# Reshaping a nanobody against a Streptomyces repeat protein

The target is a tetratricopeptide repeat protein from Streptomyces, or possibly one domain of it. The binding site lies almost entirely on helices and mixes acidic side chains, asparagines and leucines.

Target sequence: MVLAQREHSLGNAHPHALASRNDLALAYQDAGDLDRAIPLLQTTLAERERILGDTHPHALTSRNNLALAYQDAGHLDRAIPLYQAALTQREQVLGDAHPDTVASRNNLASAVKLRLCGNQRQEPQQPA

Starting nanobody (VHH): QVQLVESGGGSVQAGGSLRLSCAASGNTFSIGVMGWFRQGPGKEREGVASIRRRGGNTYYTDSVKGRFTISQDNAKNTIYLQMNSLKPEDTAMYFCAGSQSRILPPGSEDYIDYWGRGTQVTVSS

In silico complex, binder last:
């Protein structure tokens, strides 16, 4: 894997090294290998929050990607708190109308809709 | 490293059409969402349309719904913006944008990791 070589070449905390770990996690996520993706996404998020702060855009991107990985794995009970935390932060910092707040609200709404559909019959046959 | 290159801008009269293209190169597997932002004269840059590479979900800002269509050719790492029924208020520099996010539409600049140089669209009345 390229991750260890890139981190070694660029230094451990260098932004490009963090980007390489994130790239590997995203590759696993895109491939549907969530067992490998989720631990890397968790590590990336924790390191971005530690180094950049939990309100930094790269940390927020990592949180959303982790939430999606949980959602795709069927772990909505883990995904929804992450989306809710992101929404709450954006509402407090940027206000309700800000595009980032709207995007966070849409992410949460989509996950909640999936959970509701999982509890009820969803995908009724499309009438002609 | 990711590079985004726009093309297809130009001048057109109101009611006309244009098609923008954006080709991505380099570490393109890092891109989860691609899209278009625009900045009109004296205005803040705003999201226009986006497409999630996996699944093809799209987002449009309200002012372009029904007139603009975003699409993708993932084999070529390229997105397109078909702009129909153009209005003078659509005049702007249009920027291709890419995000490592797998879920957020690129209506939010904070999540944009990669920007193109922009291509000018001018719509005259």
């Amino acid at each position: 894997m390229v991750l260890a070589q890139r981190e070694h070449s660029l230094g451990n905390a260098h932004p490009h090294a963090l980007a390489s770990r994130n790239d590997l996690a995203l590759a696993y996520q895109d491939a549907g290998d969530l067992d490998r993706a989720i631990p890397l996404l968790q590590t990336t998020l924790a390191e971005r929050e530690r180094i950049l702060g939990d309100t930094h855009p790269h940390a927020l991107t990592s949180r959303n990607n982790l939430a999606l990985a949980y959602q795709d794995a069927g772990h909505l009970d883990r995904a929804i708190p992450l989306y809710q935390a992101a929404l709450t932060q954006r509402e407090q910092v940027l206000g309700d109308a800000h595009p980032d707040t709207v995007a966070s609200r849409n992410n949460l709404a989509s996950a909640v809709k999936l959970r509701l559909c999982g509890n009820q019959r969803q995908e009724p046959q499309q009438p002609a | 490293q990711v590079q985004l290159v726009e093309s297809g801008g130009g001048s057109v009269q109101a009611g006309g059409s244009l098609r923008l293209s954006c080709a991505a190169s380099g570490n393109t597997f890092s891109i989860g969402v691609m899209g278009w932002f625009r900045q009109g004269p004296g205005k803040e840059r705003e999201g226009v349309a986006s497409i999630r590479r996996r699944g093809g979900n799209t987002y449009y800002t309200d002012s372009v719904k029904g007139r603009f269509t975003i699409s993708q050719d993932n084999a070529k790492n390229t997105i397109y913006l078909q702009m129909n029924s153009l209005k003078p208020e659509d005049t702007a520099m249009y920027f291709c944008a890419g995000s490592q996010s797998r879920i957020l539409p690129p209506g939010s600049e904070d999540y944009i990791d990669y920007w193109g140089r922009g291509t000018q669209v001018t719509v005259s009345s």

All structures and binding outcomes here are computational estimates, and none has been measured. Residues are numbered sequentially along each chain, without an antibody numbering scheme. Each candidate is built from and compared with the working design, the best one so far.

## CDR3 along the helices

The first candidate makes two substitutions in the binder's CDR3 loop, Q100W and D110H. The predicted outcome for binding is a steep decline. Binder Q100 hydrogen-bonds to target N22, rests against L26 and bonds through its backbone to N65, while binder D110 lies on target P57. Tryptophan may be too bulky for the glutamine's place, but the variant has no reliable pose, and either substitution could be responsible.

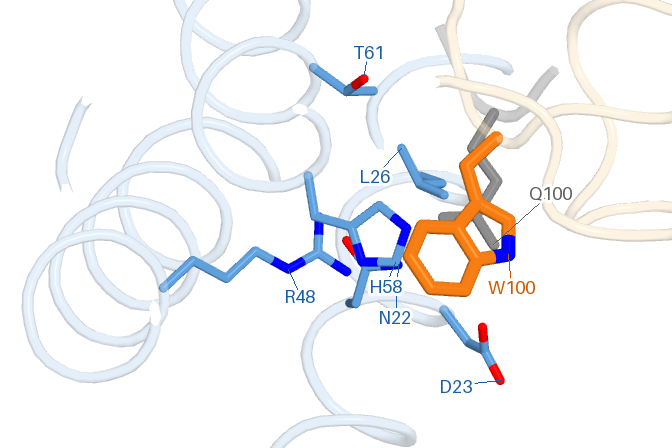
Q100W, with the old side chain in gray, the new in orange, and target residues including N22, D23 and L26 in blue. In every panel, a dashed line is a polar contact in that particular model; some don't hold up in repeat predictions, and the text doesn't count them.

Bearing S108F and Y111L, the binder is predicted to bind much less strongly. In the working design, CDR3 residue S108 hydrogen-bonds to target D100, and binder Y111 lies against target L60, R90 and D100, with a hydrogen bond to R90. Both substitutions remove a hydroxyl that has a charged partner, which may be why no convincing complex emerges.

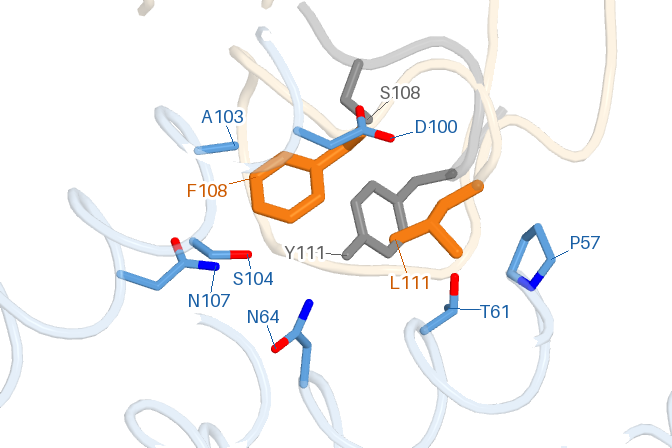
Y111L and S108F overlaid on the earlier design's pose, near target P57, T61, D100 and A103.

When it comes to S101L alone, predicted binding gets far worse. The small CDR3 serine only grazes target T61 and N65, and the leucine variant cannot be placed with confidence. So little contact is at stake that the likelier problem is fitting a larger side chain into the loop as it stands.

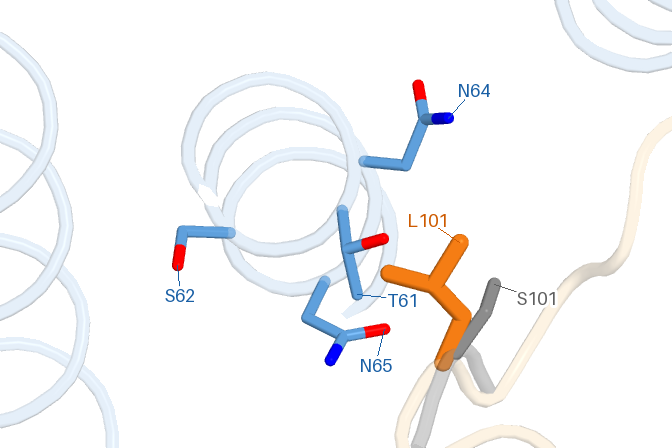
S101L overlaid on the earlier design's pose, beside target T61, S62, N64 and N65.

The binder bearing R102A is expected to engage the target far less tightly than the working design does. This CDR3 arginine stretches along target L26 and Q29, forms a salt bridge with D30 and bonds through its backbone to N65. Alanine offers neither the reach nor the charge, which plausibly explains why it yields no dependable pose.

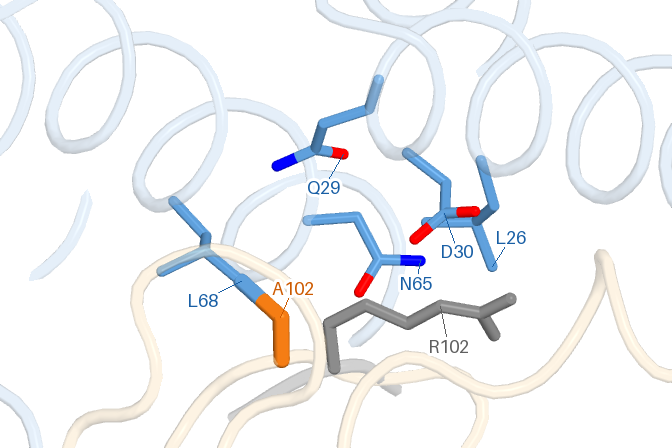
R102A with target L26, Q29, D30 and N65.

## CDR1, CDR2 and the edges of the site

In silico, the affinity of the candidate with S30T and D110E improves over the working design. In CDR1, threonine brushes target D23 and L26 just as serine does. Binder E110 keeps the contact with target P57 but no longer sits close to the negative charge of target D100. Reduced repulsion is a reasonable explanation, although the substitutions are not tested separately. Both are carried forward.

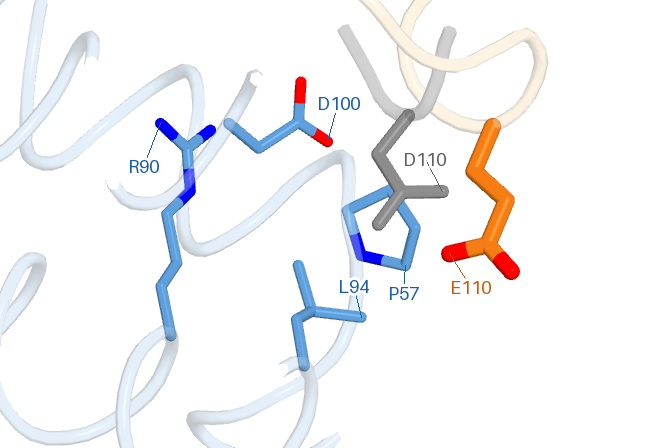
D110E among target P57, R90, L94 and D100.

Set against the new working design, R54Y is predicted to be much weaker. Binder R54, in CDR2, leans on target D30, and the tyrosine variant finds no well-defined placement. A flexible, positive side chain probably suits this acidic neighborhood better than a neutral ring.

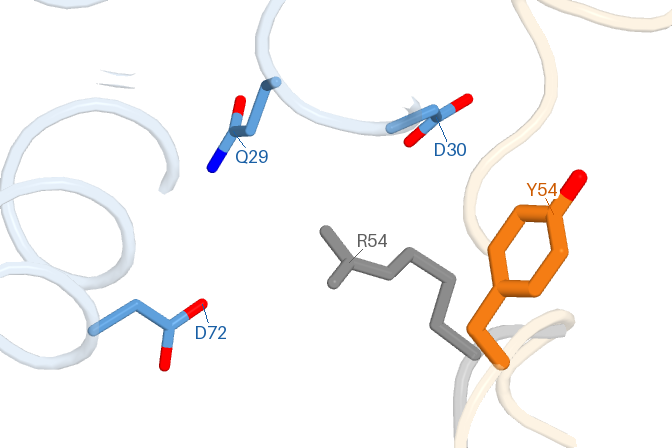
R54Y overlaid on the earlier design's pose, with target Q29, D30 and D72.

The next candidate pairs Y59L in CDR2 with Q100I in CDR3, and the result is a large drop in predicted binding. Binder Y59 only skims target P99, whereas binder Q100 hydrogen-bonds to target N22, which an isoleucine side chain cannot do. That loss is a plausible cause, but with no trustworthy pose and a second substitution present, it remains an inference.

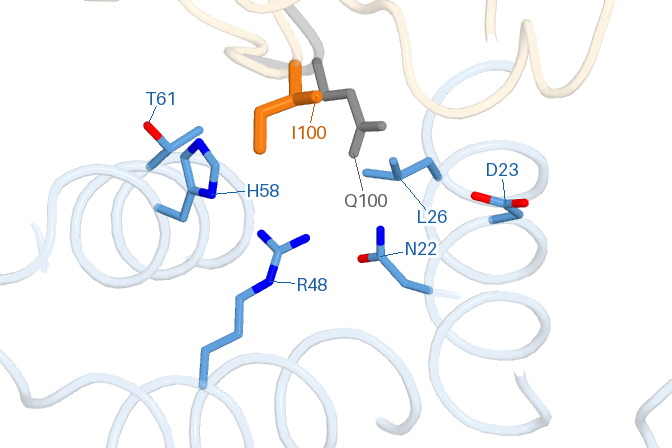
Q100I with target N22, D23, L26 and T61.

## The middle of CDR3

With S101L, L104P and P106L together, the binder is predicted to bind more strongly. Binder L101 now nestles against target T61 and N64. Binder position 104 trades a faint contact with target A103 for one with N107, and position 106 loses its light touch on target D100.

S101L is the same substitution that fares so poorly alone. Proline restricts the backbone, so moving it from position 106 to 104 may reshape the loop enough to accommodate leucine. All three substitutions join the working design.

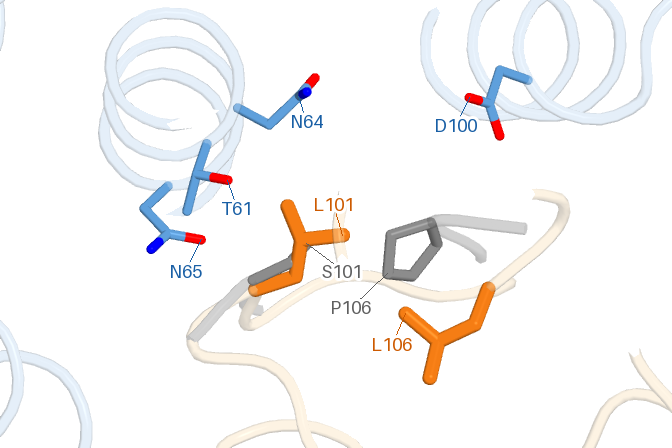
S101L and P106L with target T61, N64, N65 and D100.

With I103V, modelled binding gets better. Binder I103 touches target N64, L68, Y83 and N107, while valine, one carbon smaller, keeps only N64. Binder P105 also loosens its contact with target A103. These losses do not explain the gain, but the substitution is tested alone, so it earns the credit and is kept.

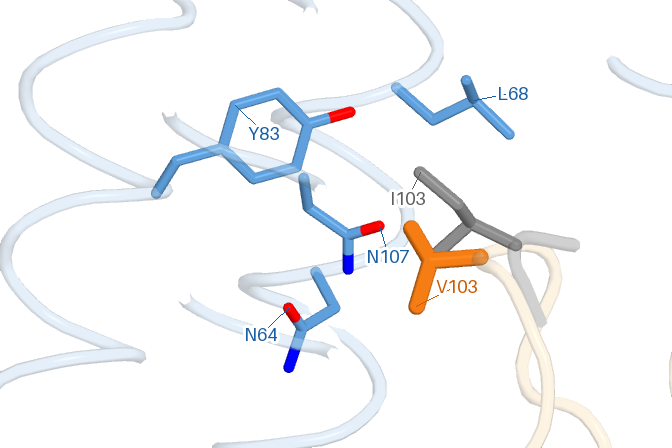
I103V beside target N64, L68, Y83 and N107.

The candidate carrying R102K and Y111E is computed to engage the target less tightly than the working design. Lysine preserves the salt bridge to target D30 and the backbone bond to N65, but loses arginine's contact with L68. Binder E111 forms a salt bridge with target R90, yet gives up tyrosine's packing on L60 and R90 and brings negative charge near target D100. Lost packing and added repulsion may outweigh the gains, which also include binder T30 meeting target L26 and binder V103 meeting target N107.

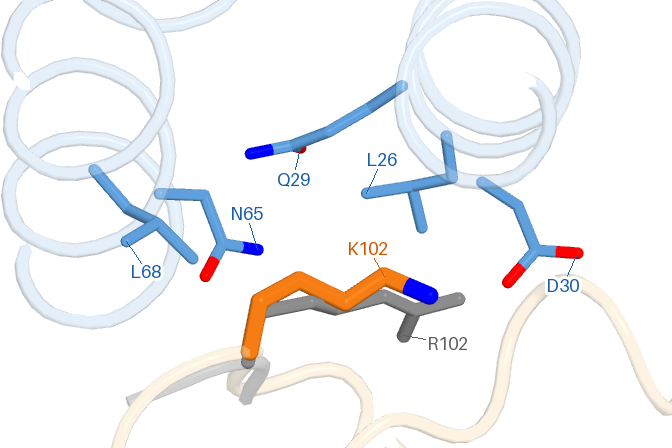
R102K with target L26, D30, N65 and L68.

## Outer contacts of the binding loops

For Y59F combined with G107D, computed affinity falls far below that of the working design. Binder Y59 by now rests on target P99, and the backbone of binder G107 hydrogen-bonds to target D100. The variant gives no credible pose to inspect. Aspartate could repel target D100 or disallow a backbone shape open to glycine, though it is not tested alone.

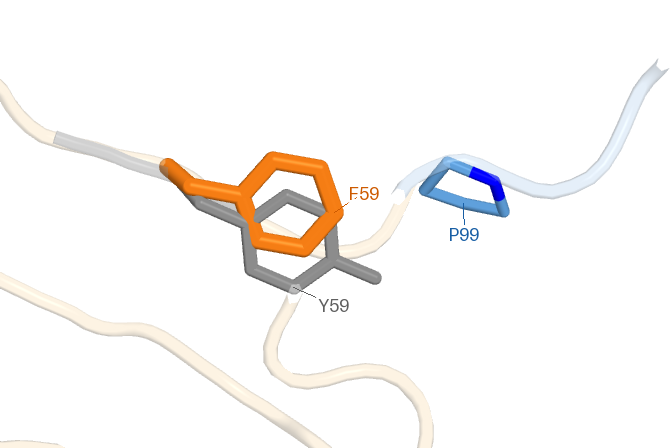
Y59F overlaid on the earlier design's pose, next to target P99.

R54D with P104V, compared with the working design, is far weaker in prediction. At this stage binder R54 forms a salt bridge with target D72, and binder P104 sits against target N107. Aspartate would turn that attraction into repulsion, while valine would release the proline's hold on the backbone. Either might account for the lack of a reliable complex.

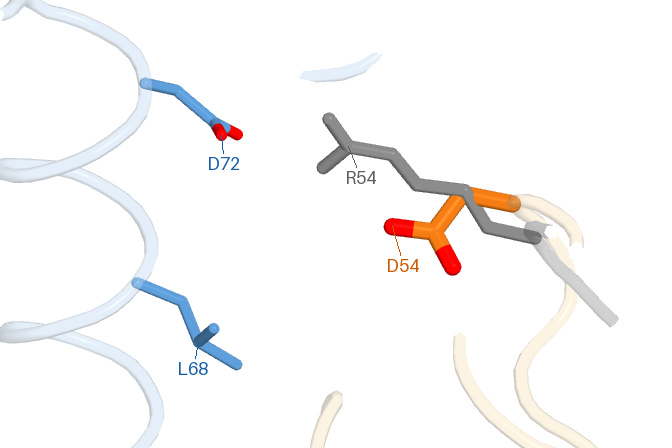
R54D with target L68 and D72.

Another candidate combines F29M and T30I in CDR1 with Y59F, and predicted binding is about unchanged. Binder M29 gives up phenylalanine's contacts with target D23 and A27 and barely reaches D30. In possible compensation, binder I30 presses against target D23, binder N27 hydrogen-bonds to that same aspartate, and binder Y111 meets target T61.

Binder F59 rests on target P99 as tyrosine does. This suggests that the hydroxyl is dispensable and points to G107D as the likelier problem in the earlier pair. The working design stays as it is.

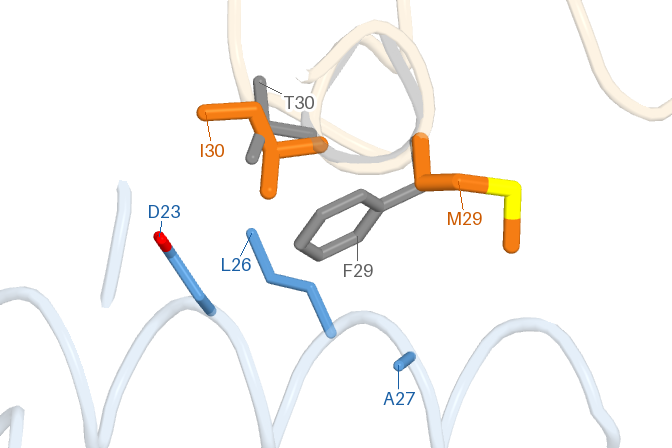
F29M and T30I facing target D23, L26 and A27.

## The latter part of CDR3

Bearing P104L and Y111E, the binder is expected to bind far less strongly. Binder E111 again forms a salt bridge with target R90 in place of tyrosine's packing, and binder L104 only brushes target N107. The pose also shifts, separating binder R54 from target D72, binder R102 from target L68 and binder V103 from target N64. The drop is larger than in the other Y111E candidate, which hints that the proline helps position the loop, although the partner substitutions differ.

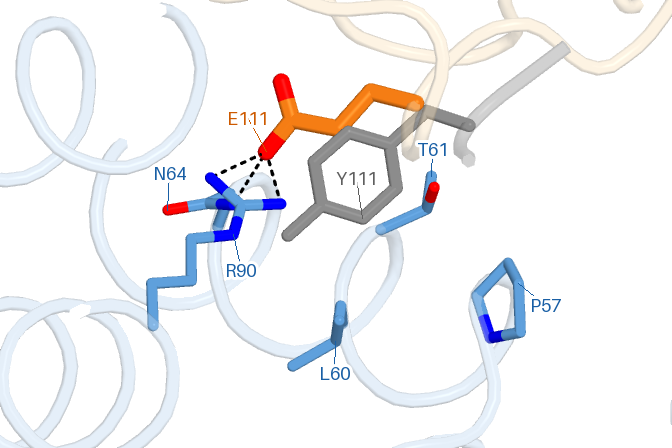
Y111E among target P57, L60, T61 and R90.

When it comes to P105G with E110D, predicted binding gets better. Binder E110 has only glancing contacts with target P57, L60 and L94, whereas D110 settles on P57 and forms a salt bridge with R90. Binder G105 lightly touches target D100 and A103. Elsewhere, binder V103 gains target N107, and binder Y111 moves its packing from target R90 to D100.

Aspartate thus returns to a position it leaves in an earlier improvement. The remodelled loop, perhaps helped by glycine's flexibility, may now present it more favorably. Both substitutions are kept, and their contributions cannot be separated.

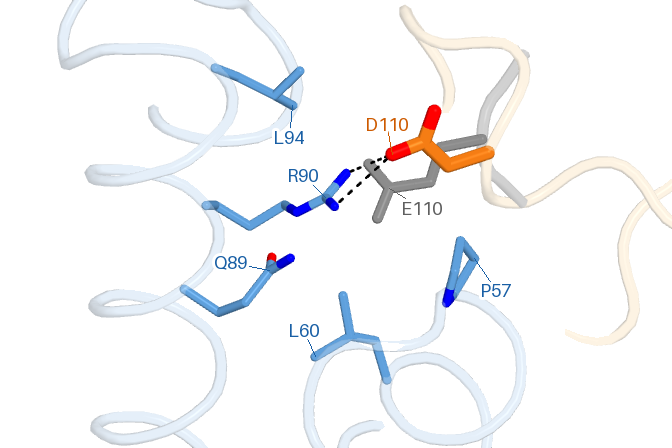
E110D with target P57, L60, R90 and L94.

## The whole interface

This last candidate is the best overall, and its predicted binding is far better than that of the starting nanobody. It carries S30T, S101L, I103V, L104P, P105G and P106L, and its interface is modelled with confidence.

Final sequence: QVQLVESGGGSVQAGGSLRLSCAASGNTFTIGVMGWFRQGPGKEREGVASIRRRGGNTYYTDSVKGRFTISQDNAKNTIYLQMNSLKPEDTAMYFCAGSQLRVPGLGSEDYIDYWGRGTQVTVSS

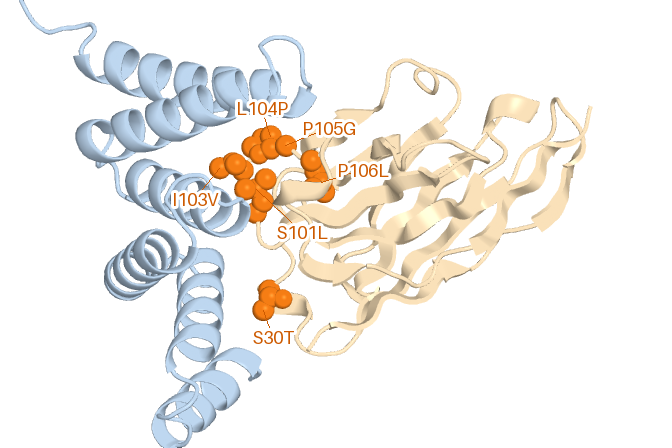
The final complex, with the target in pale blue, the binder in pale orange and the side chains that differ from the start as orange spheres.

The predictions favor an interface carried by CDR3. At one end, they favor binder Q100 for its hydrogen bond to target N22 and binder R102 for its long reach and salt bridge to target D30, with both backbones bonded to target N65. In the middle, they favor leucine at binder position 101 and the compact valine at 103, packed around target N64. The leucine is favored only in the reshaped loop, with proline at 104 and leucine at 106.

Farther along, the backbones of binder L106, G107 and S108, together with the serine hydroxyl, hydrogen-bond to target D100. Binder Y111 lies against that aspartate, and binder D110 pairs with target R90, though the preferred length of this acid appears to depend on the surrounding loop. Outside CDR3, the predictions support keeping arginine at binder position 54, while either tyrosine or phenylalanine at 59 can cover target P99.

They disfavor candidates that remove the positive charge at binder position 54 or 102, put hydrophobic side chains at 100 or 108, add an acid at 107, or replace Y111 or the installed P104. Most of these warnings come from combined substitutions, so the firmest are those against R54Y, R102A and introducing S101L into the original loop.